Reading a minibinder's interface with a short-chain dehydrogenase/reductase

The surface we are covering belongs to a short-chain dehydrogenase/reductase (SDR) from the Terrabacteria group. It is a patch of helices and loops, rich in methionine, with an arginine to one side. Our 72-residue binder lays its first helix across it. Every structure and outcome here is a computed prediction, untested by experiment.

Here is the target: MDFAGKTALVTGSGAIGGLGHATARVLAAQGADLILTGTDPERGAQVVRDLTSGETTGTVRFVTADVTDPAAVQRLAEDAGAVDILINNASVMTFAPTTEQDLASYDASFAVNVRAPFLLTAQLAPKMAASGGGSIVNVSSTAAGLGMPGMAVYGATKTALESLTRTWAAEFASSGVRVNAVAPGPMRTSKVVAAMGPDMGGMGLTTALKRTADPDEVAHVVAFLAGDRAGYVTGAVVAADGGRTAI

And here is the starting binder: MKSKEEFLEKALTYAYGLAYFEAERLRGGDSPDAKKAEKKLAKKAEKLAKLAEKNGIKVKFDPEKKRFIFYS

Structure prediction before any mutation:
């Protein structure tokens, strides 16, 4: 049980079928106590029921929080306390040509994808340090490394998060807190499958592996970076994209 | 399906996929199978935009550029 006695806060984990849910499941299966969060308490309750319906040894609880609100992020960090693992997975995406991007979507994207991880890290990393260390995993995207017309804001927010990953790794290394990012490629979340079908419109054809990923495949990379077996890994951005960005 | 919110989530997913294929095409790396897949996705996106328009959502799809156009 690699995560027995460890507490993990996983953001963007308040719905069945996403990466946050899959990551929480992988951690729970390895003995972690989980703090889940999202905006809808009914969907959050469904995730808690799913994670506790099997043979799990850790606790699972859900905290409703709108991470576009800085005060809500601060309350979430206070509620979470001294966690061992922070998974910054909450994300929003917007699409527009640069010349047509509305400011509300721009601001919301930075608030969720950049500022919320920033505020959580600022509050939680010192508590991790005081408790003997910890691990932060930021969920980026292959969009940070690709010129995707219409995705300027989304790609910018993920690149910012990758930059923060490196800076936080340097800042917190002496405190025993490691900070890494995962950059997923095309992944078959329930929302994407419902929208595009199980082949995700053929997006897997652009990868070296010629397929899309099950969310569990990416969740295992997140869990590896979160765990003690990754003890020499900090400041890394790990592509989990079927080789898409290597070719 | 709930009306505007569900449409916008689905449209955003299609827009991401189309932008993802466009990045591959712009680099000259797309295979014949990837080009066929992009065209199929663009047709689905065009149908989605027509359905949304029938339900009062201000959106069009440009089949040449393979992009959604949102207007007020």
């Amino acid at each position: 049980m690699d995560f027995a006695g460890k507490t993990a806060l996983v953001t963007g984990s308040g719905a069945i079928g996403g990466l946050g849910h899959a990551t929480a499941r992988v951690l729970a299966a390895q003995g972690a106590d989980l703090i889940l969060t999202g905006t809808d308490p009914e969907r959050g309750a469904q995730v808690v029921r799913d994670l506790t319906s099997g043979e799990t040894t850790g606790t699972v609880r859900f905290v409703t929080a709108d991470v576009t609100d800085p005060a809500a992020v601060q309350r979430l960090a206070e509620d979470a306390g001294a966690v061992d693992i922070l998974i910054n997975n909450a994300s929003v995406m917007t699409f527009a040509p640069t010349t047509e991007q509305d400011l509300a979507s721009y601001d919301a994207s930075f608030a969720v994808n950049v500022r919320a991880p920033f505020l959580l890290t600022a509050q939680l990393a010192p508590k991790m340090a005081a408790s003997g260390g910890g691990s932060i995993v930021n969920v980026s995207s292959t969009a940070a490394g690709l010129g995707m017309p219409g995705m300027a804001v989304y790609g910018a927010t993920k690149t910012a998060l990758e930059s923060l990953t490196r800076t936080w790794a340097a800042e917190f290394a002496s405190s025993g807190v490691r900070v890494n990012a995962v950059a997923p490629g095309p992944m078959r979340t329930s929302k994407v499958v419902a929208a595009m079908g199980p082949d995700m419109g053929g997006m897997g054809l652009t990868t070296a592996l010629k397929r899309t990923a099950d969310p569990d495949e990416v969740a295992h990379v997140v869990a590896f970076l979160a765990g003690d077996r990754a003890g020499y890994v900090t400041g890394a951005v790990v592509a989990a994209d079927g080789g898409r960005t290597a070719i | 399906m709930k009306s505007k919110e569900e449409f916008l989530e689905k449209a955003l997913t299609y827009a991401y996929g189309l932008a993802y294929f466009e990045a591959e095409r712009l680099r000259g790396g797309d295979s014949p199978d990837a080009k066929k897949a992009e065209k199929k996705l663009a047709k689905k996106a065009e149908k989605l935009a027509k359905l949304a328009e029938k339900n009062g959502i201000k959106v069009k799809f440009d089949p040449e550029k393979k992009r959604f156009i949102f207007y007020s």

Each candidate is compared with the parent sequence, meaning the best design so far. Edits are always on the binder.

We begin with E to H at position 9, K to F at position 10 and F to M at position 21: predicted binding is far down on the parent sequence. In the parent, K10 rests against target A195, and F21 covers target G201, G202, M203 and T206. The candidate has no reliable placement, so we cannot single out a cause.

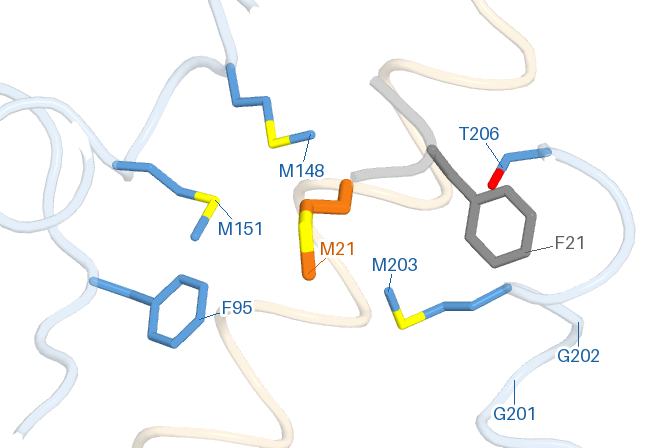
F to M at position 21 near target G201, G202, M203 and T206, with the old side chain gray, the new one orange and the target blue. These views use one predicted model apiece and draw its polar contacts as dashes; the text counts only contacts that most of the models share.

Now we change G to R at position 17, E to R at position 22 and L to R at position 41. The predicted outcome is a steep decline, again without a dependable pose. The original residues lie by target M196, M203 and P149, nonpolar neighbors that may accommodate long, charged arginines poorly.

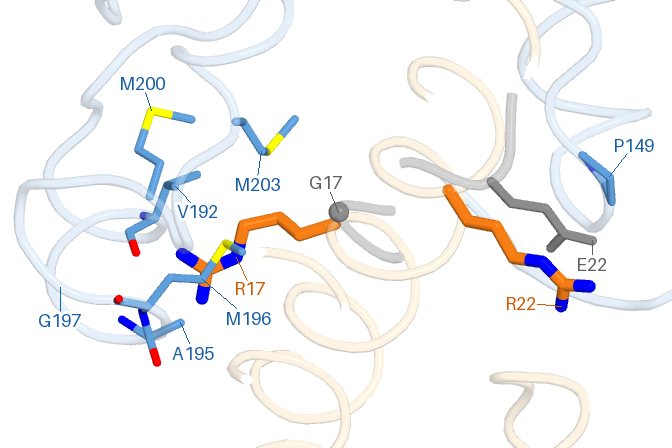
G to R at position 17 and E to R at position 22, laid onto the parent's pose near target P149, M196 and M203.

K to R at position 10, F to I at position 21 and D to S at position 33 make the modelled binder less sticky. R10 still meets target A195, and S33 settles against target L205. But I21 only grazes the patch that F21 covered. Losing that broad ring may outweigh gains elsewhere, including a salt bridge from binder K40 to target D199.

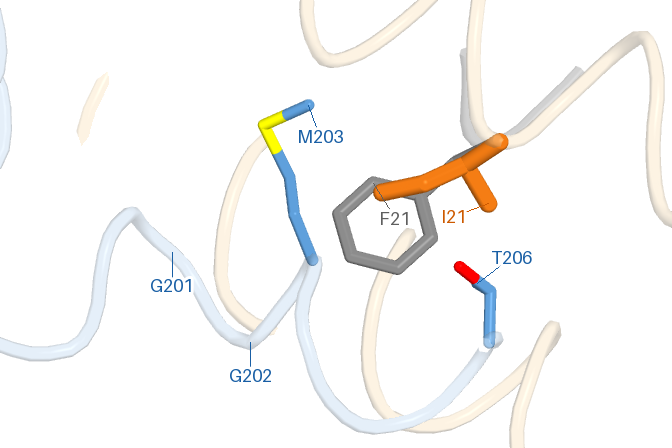
F to I at position 21, with target G201, G202, M203 and T206.

For K to M at position 40, the prediction is essentially no effect. Neither side chain on this second helix keeps a steady hold on the target, and the parent stays.

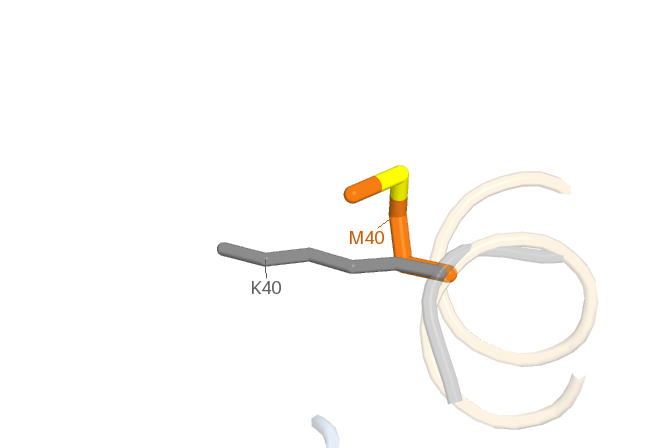
K to M at position 40, with no target residue close enough to draw.

If the binder takes R to M at position 67, its complex is expected to form about as readily. From its strand, the arginine just brushes target P149, whereas methionine nestles against F95, P97 and P149. The extra contact brings no evident benefit, so we keep R67.

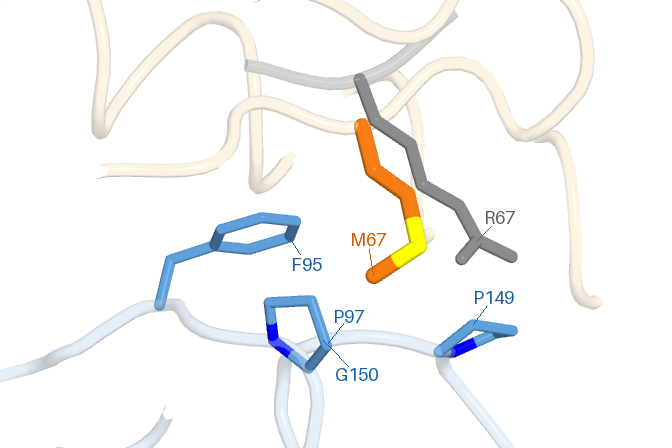
R to M at position 67, with target F95, P97 and P149.

Next come T to L at position 13, Y to D at position 16 and G to Y at position 17: predicted binding is sharply down, with no trustworthy pose. Binder Y16 had sat among target M93, M148, M151, Y154 and M203. Putting a small, charged aspartate there is plausibly costly, though bulkier residues at 13 and 17 could also crowd the interface.

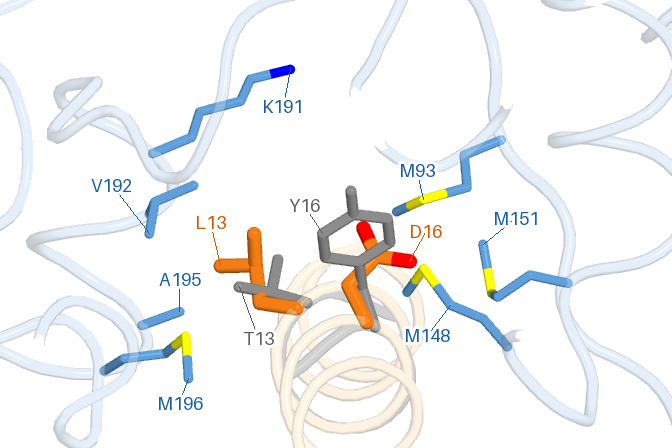
Y to D at position 16 and T to L at position 13, laid onto the parent's pose near target M93, M148, M151 and V192.

We change A to S at position 19, and the computed outcome is an improvement. Serine keeps alanine's contact with target M148 and adds a hydrogen bond to the backbone of P149. It probably helps by supplying a hydroxyl with little extra bulk. This becomes the parent sequence.

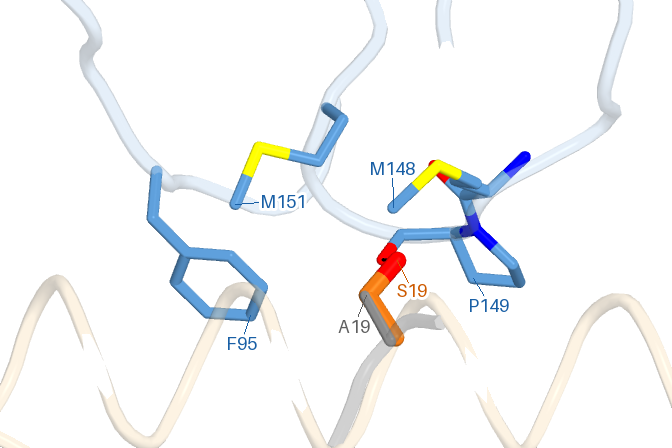
A to S at position 19, with target M148, P149 and M151.

A to S at position 15, Y to F at position 20 and K to N at position 44 make the modelled binder stickier. S15 stays against target F95, while N44 has no lasting contact. F20 gives up tyrosine's side-chain hydrogen bonds but remains among target L146, M148, P186 and M203, and its backbone bonds to target R244. A plain ring may suit that oily pocket, though we cannot divide the credit. All three edits carry forward.

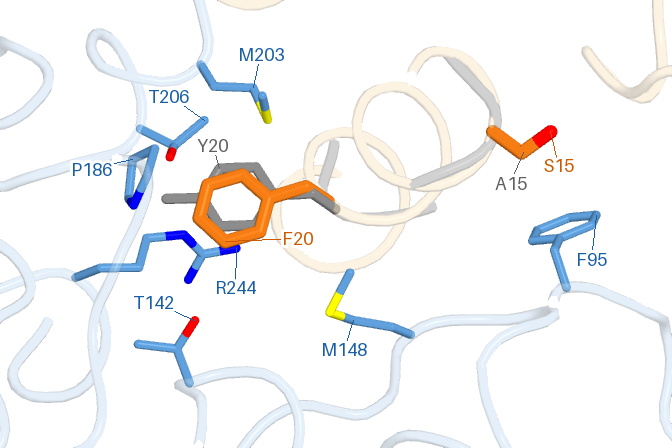
Y to F at position 20 and A to S at position 15, with target F95, M148, P186, M203 and R244.

For R to V at position 27, the prediction is strongly unfavorable, and the pose becomes uncertain. Binder R27 sits near target R244, so removing a like charge might seem helpful. But it also hydrogen bonds to the backbone of target I247, which valine's side chain cannot do. That polar reach apparently matters more.

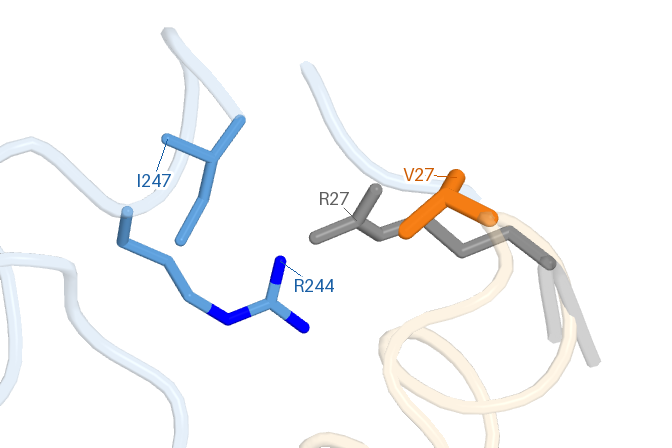
R to V at position 27, laid onto the parent's pose near target R244 and I247.

If the binder takes L to F at position 12, A to E at position 34 and R to E at position 67, its complex is expected to form much less readily. F12 retains target F95 but loses M93 and T94. Position 67 forfeits the salt bridge it makes in this parent to target E100, bringing a like charge instead. Either loss could outweigh E34's new contacts with target L205 and T206.

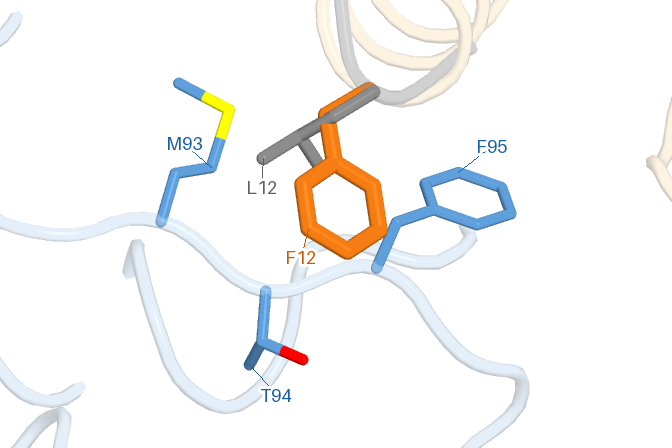
L to F at position 12, with target M93, T94 and F95.

Take L to M at position 12, Y to R at position 14 and L to I at position 41: predicted binding is far down. M12 preserves leucine's contacts, and I41 still reaches target M196. R14 keeps a hydrogen bond to the backbone of target A195 but loses the ring's contact with M196, making it a suspect, though not an isolated one.

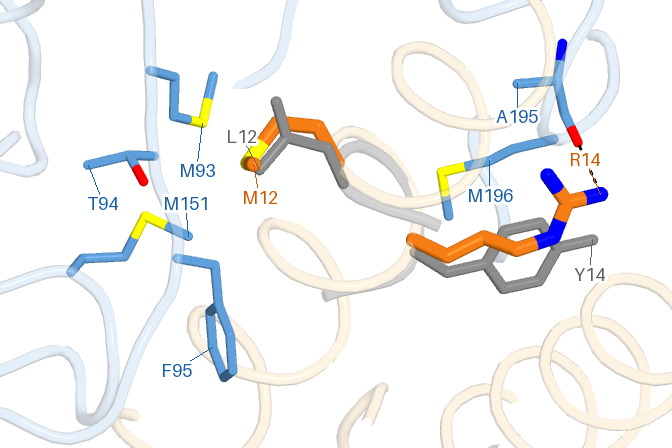
L to M at position 12 and Y to R at position 14, with target M93, F95, A195 and M196.

We change A to S at position 23, E to Y at position 24 and D to S at position 62. The computed outcome is an improvement. S23 stays against target M148 and adds a hydrogen bond to the backbone of G147. Y24 lies against target T206 and R244, giving up glutamate's salt bridge, while S62 stays off the interface. Binder R27 also shifts its hydrogen bond to the backbone of target T245. Any of these interface changes may contribute, and all three edits join the parent sequence.

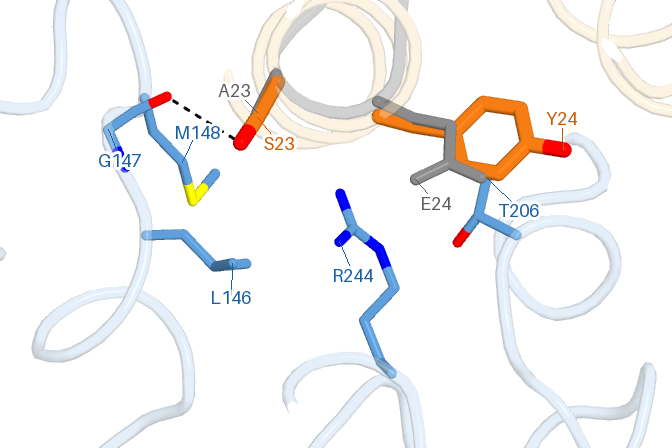
A to S at position 23 and E to Y at position 24, with target G147, M148, T206 and R244.

T to Q at position 13, R to K at position 27 and G to N at position 28 make the modelled binder less sticky. Q13 loses threonine's contact with target M196. K27 trades target L146 and T245 for I247, which N28 only skims. The lost contacts could explain the decline, but the edits are entangled.

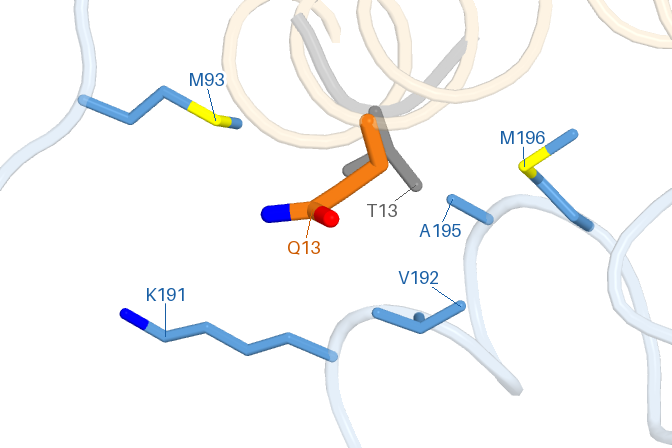
T to Q at position 13, with target V192, A195 and M196.

For Y to K at position 14, the prediction is strongly unfavorable, with no credible pose. This edit alone removes the ring lying against target M196. Together with the earlier arginine, it suggests that a flexible, positive side chain is a poor substitute here.

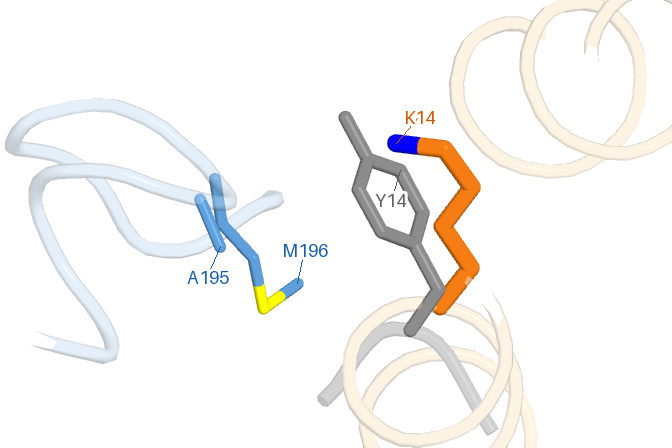
Y to K at position 14, with target A195 and M196.

If the binder takes E to D at position 9, its complex is expected to form about as readily. Aspartate touches target K191, where glutamate had no steady partner, but this peripheral contact seems to add little. The parent stays.

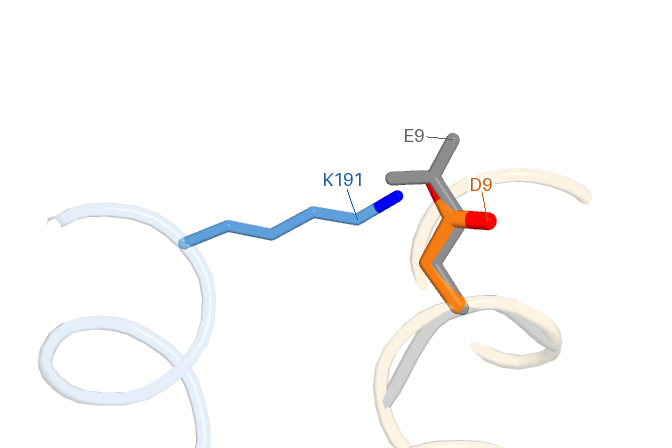
E to D at position 9, with target K191.

Now L to Y at position 41: predicted binding is down on the parent sequence. Tyrosine keeps leucine's contact with target M196 and adds G201, while binder F21 loses G201. The larger ring may be displacing its neighbor, although the contacts alone do not settle it.

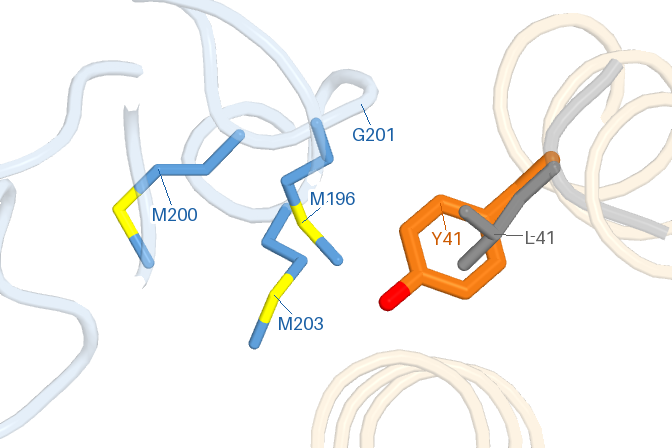
L to Y at position 41, with target M196, G201 and M203.

Our best design therefore carries S15, S19, F20, S23, Y24, N44 and S62. It has a confidently modelled interface and is predicted to bind far better than the start.

Its sequence is: MKSKEEFLEKALTYSYGLSFFESYRLRGGDSPDAKKAEKKLAKNAEKLAKLAEKNGIKVKFSPEKKRFIFYS

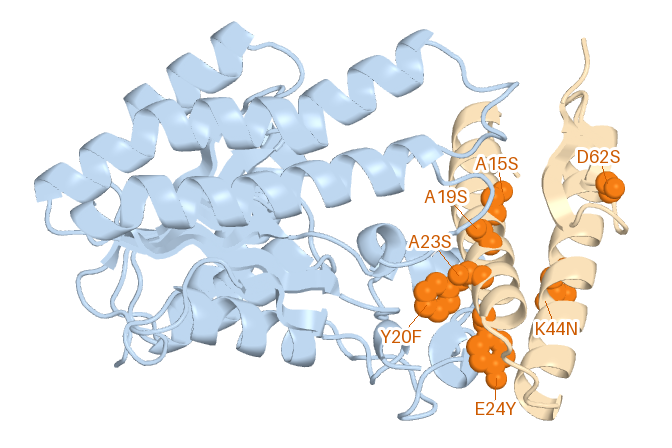
The final complex, with the target pale blue, the binder pale orange and side chains that differ from the start as orange spheres.

So what does this target want? The predictions favor a first helix with aromatic residues at 14, 16, 20 and 21, covering the target's methionines and their neighbors. They favor small serines at 19 and 23, bonding to the backbone of the target loop from G147 to P149, and arginine at 27, reaching the backbone near target T245. Binder L12, T13, S15, Y24 and L41 fill out the interface, while R67 pairs with target E100. The clearest single-edit evidence supports S19, Y14, R27 and L41, and the rest is inferred from contacts and grouped edits.

The predictions argue against positive charge at 14, valine at 27 and tyrosine at 41, and more tentatively against charge at 16 or bulk at 17. They give little reason to chase extra contacts at the rim.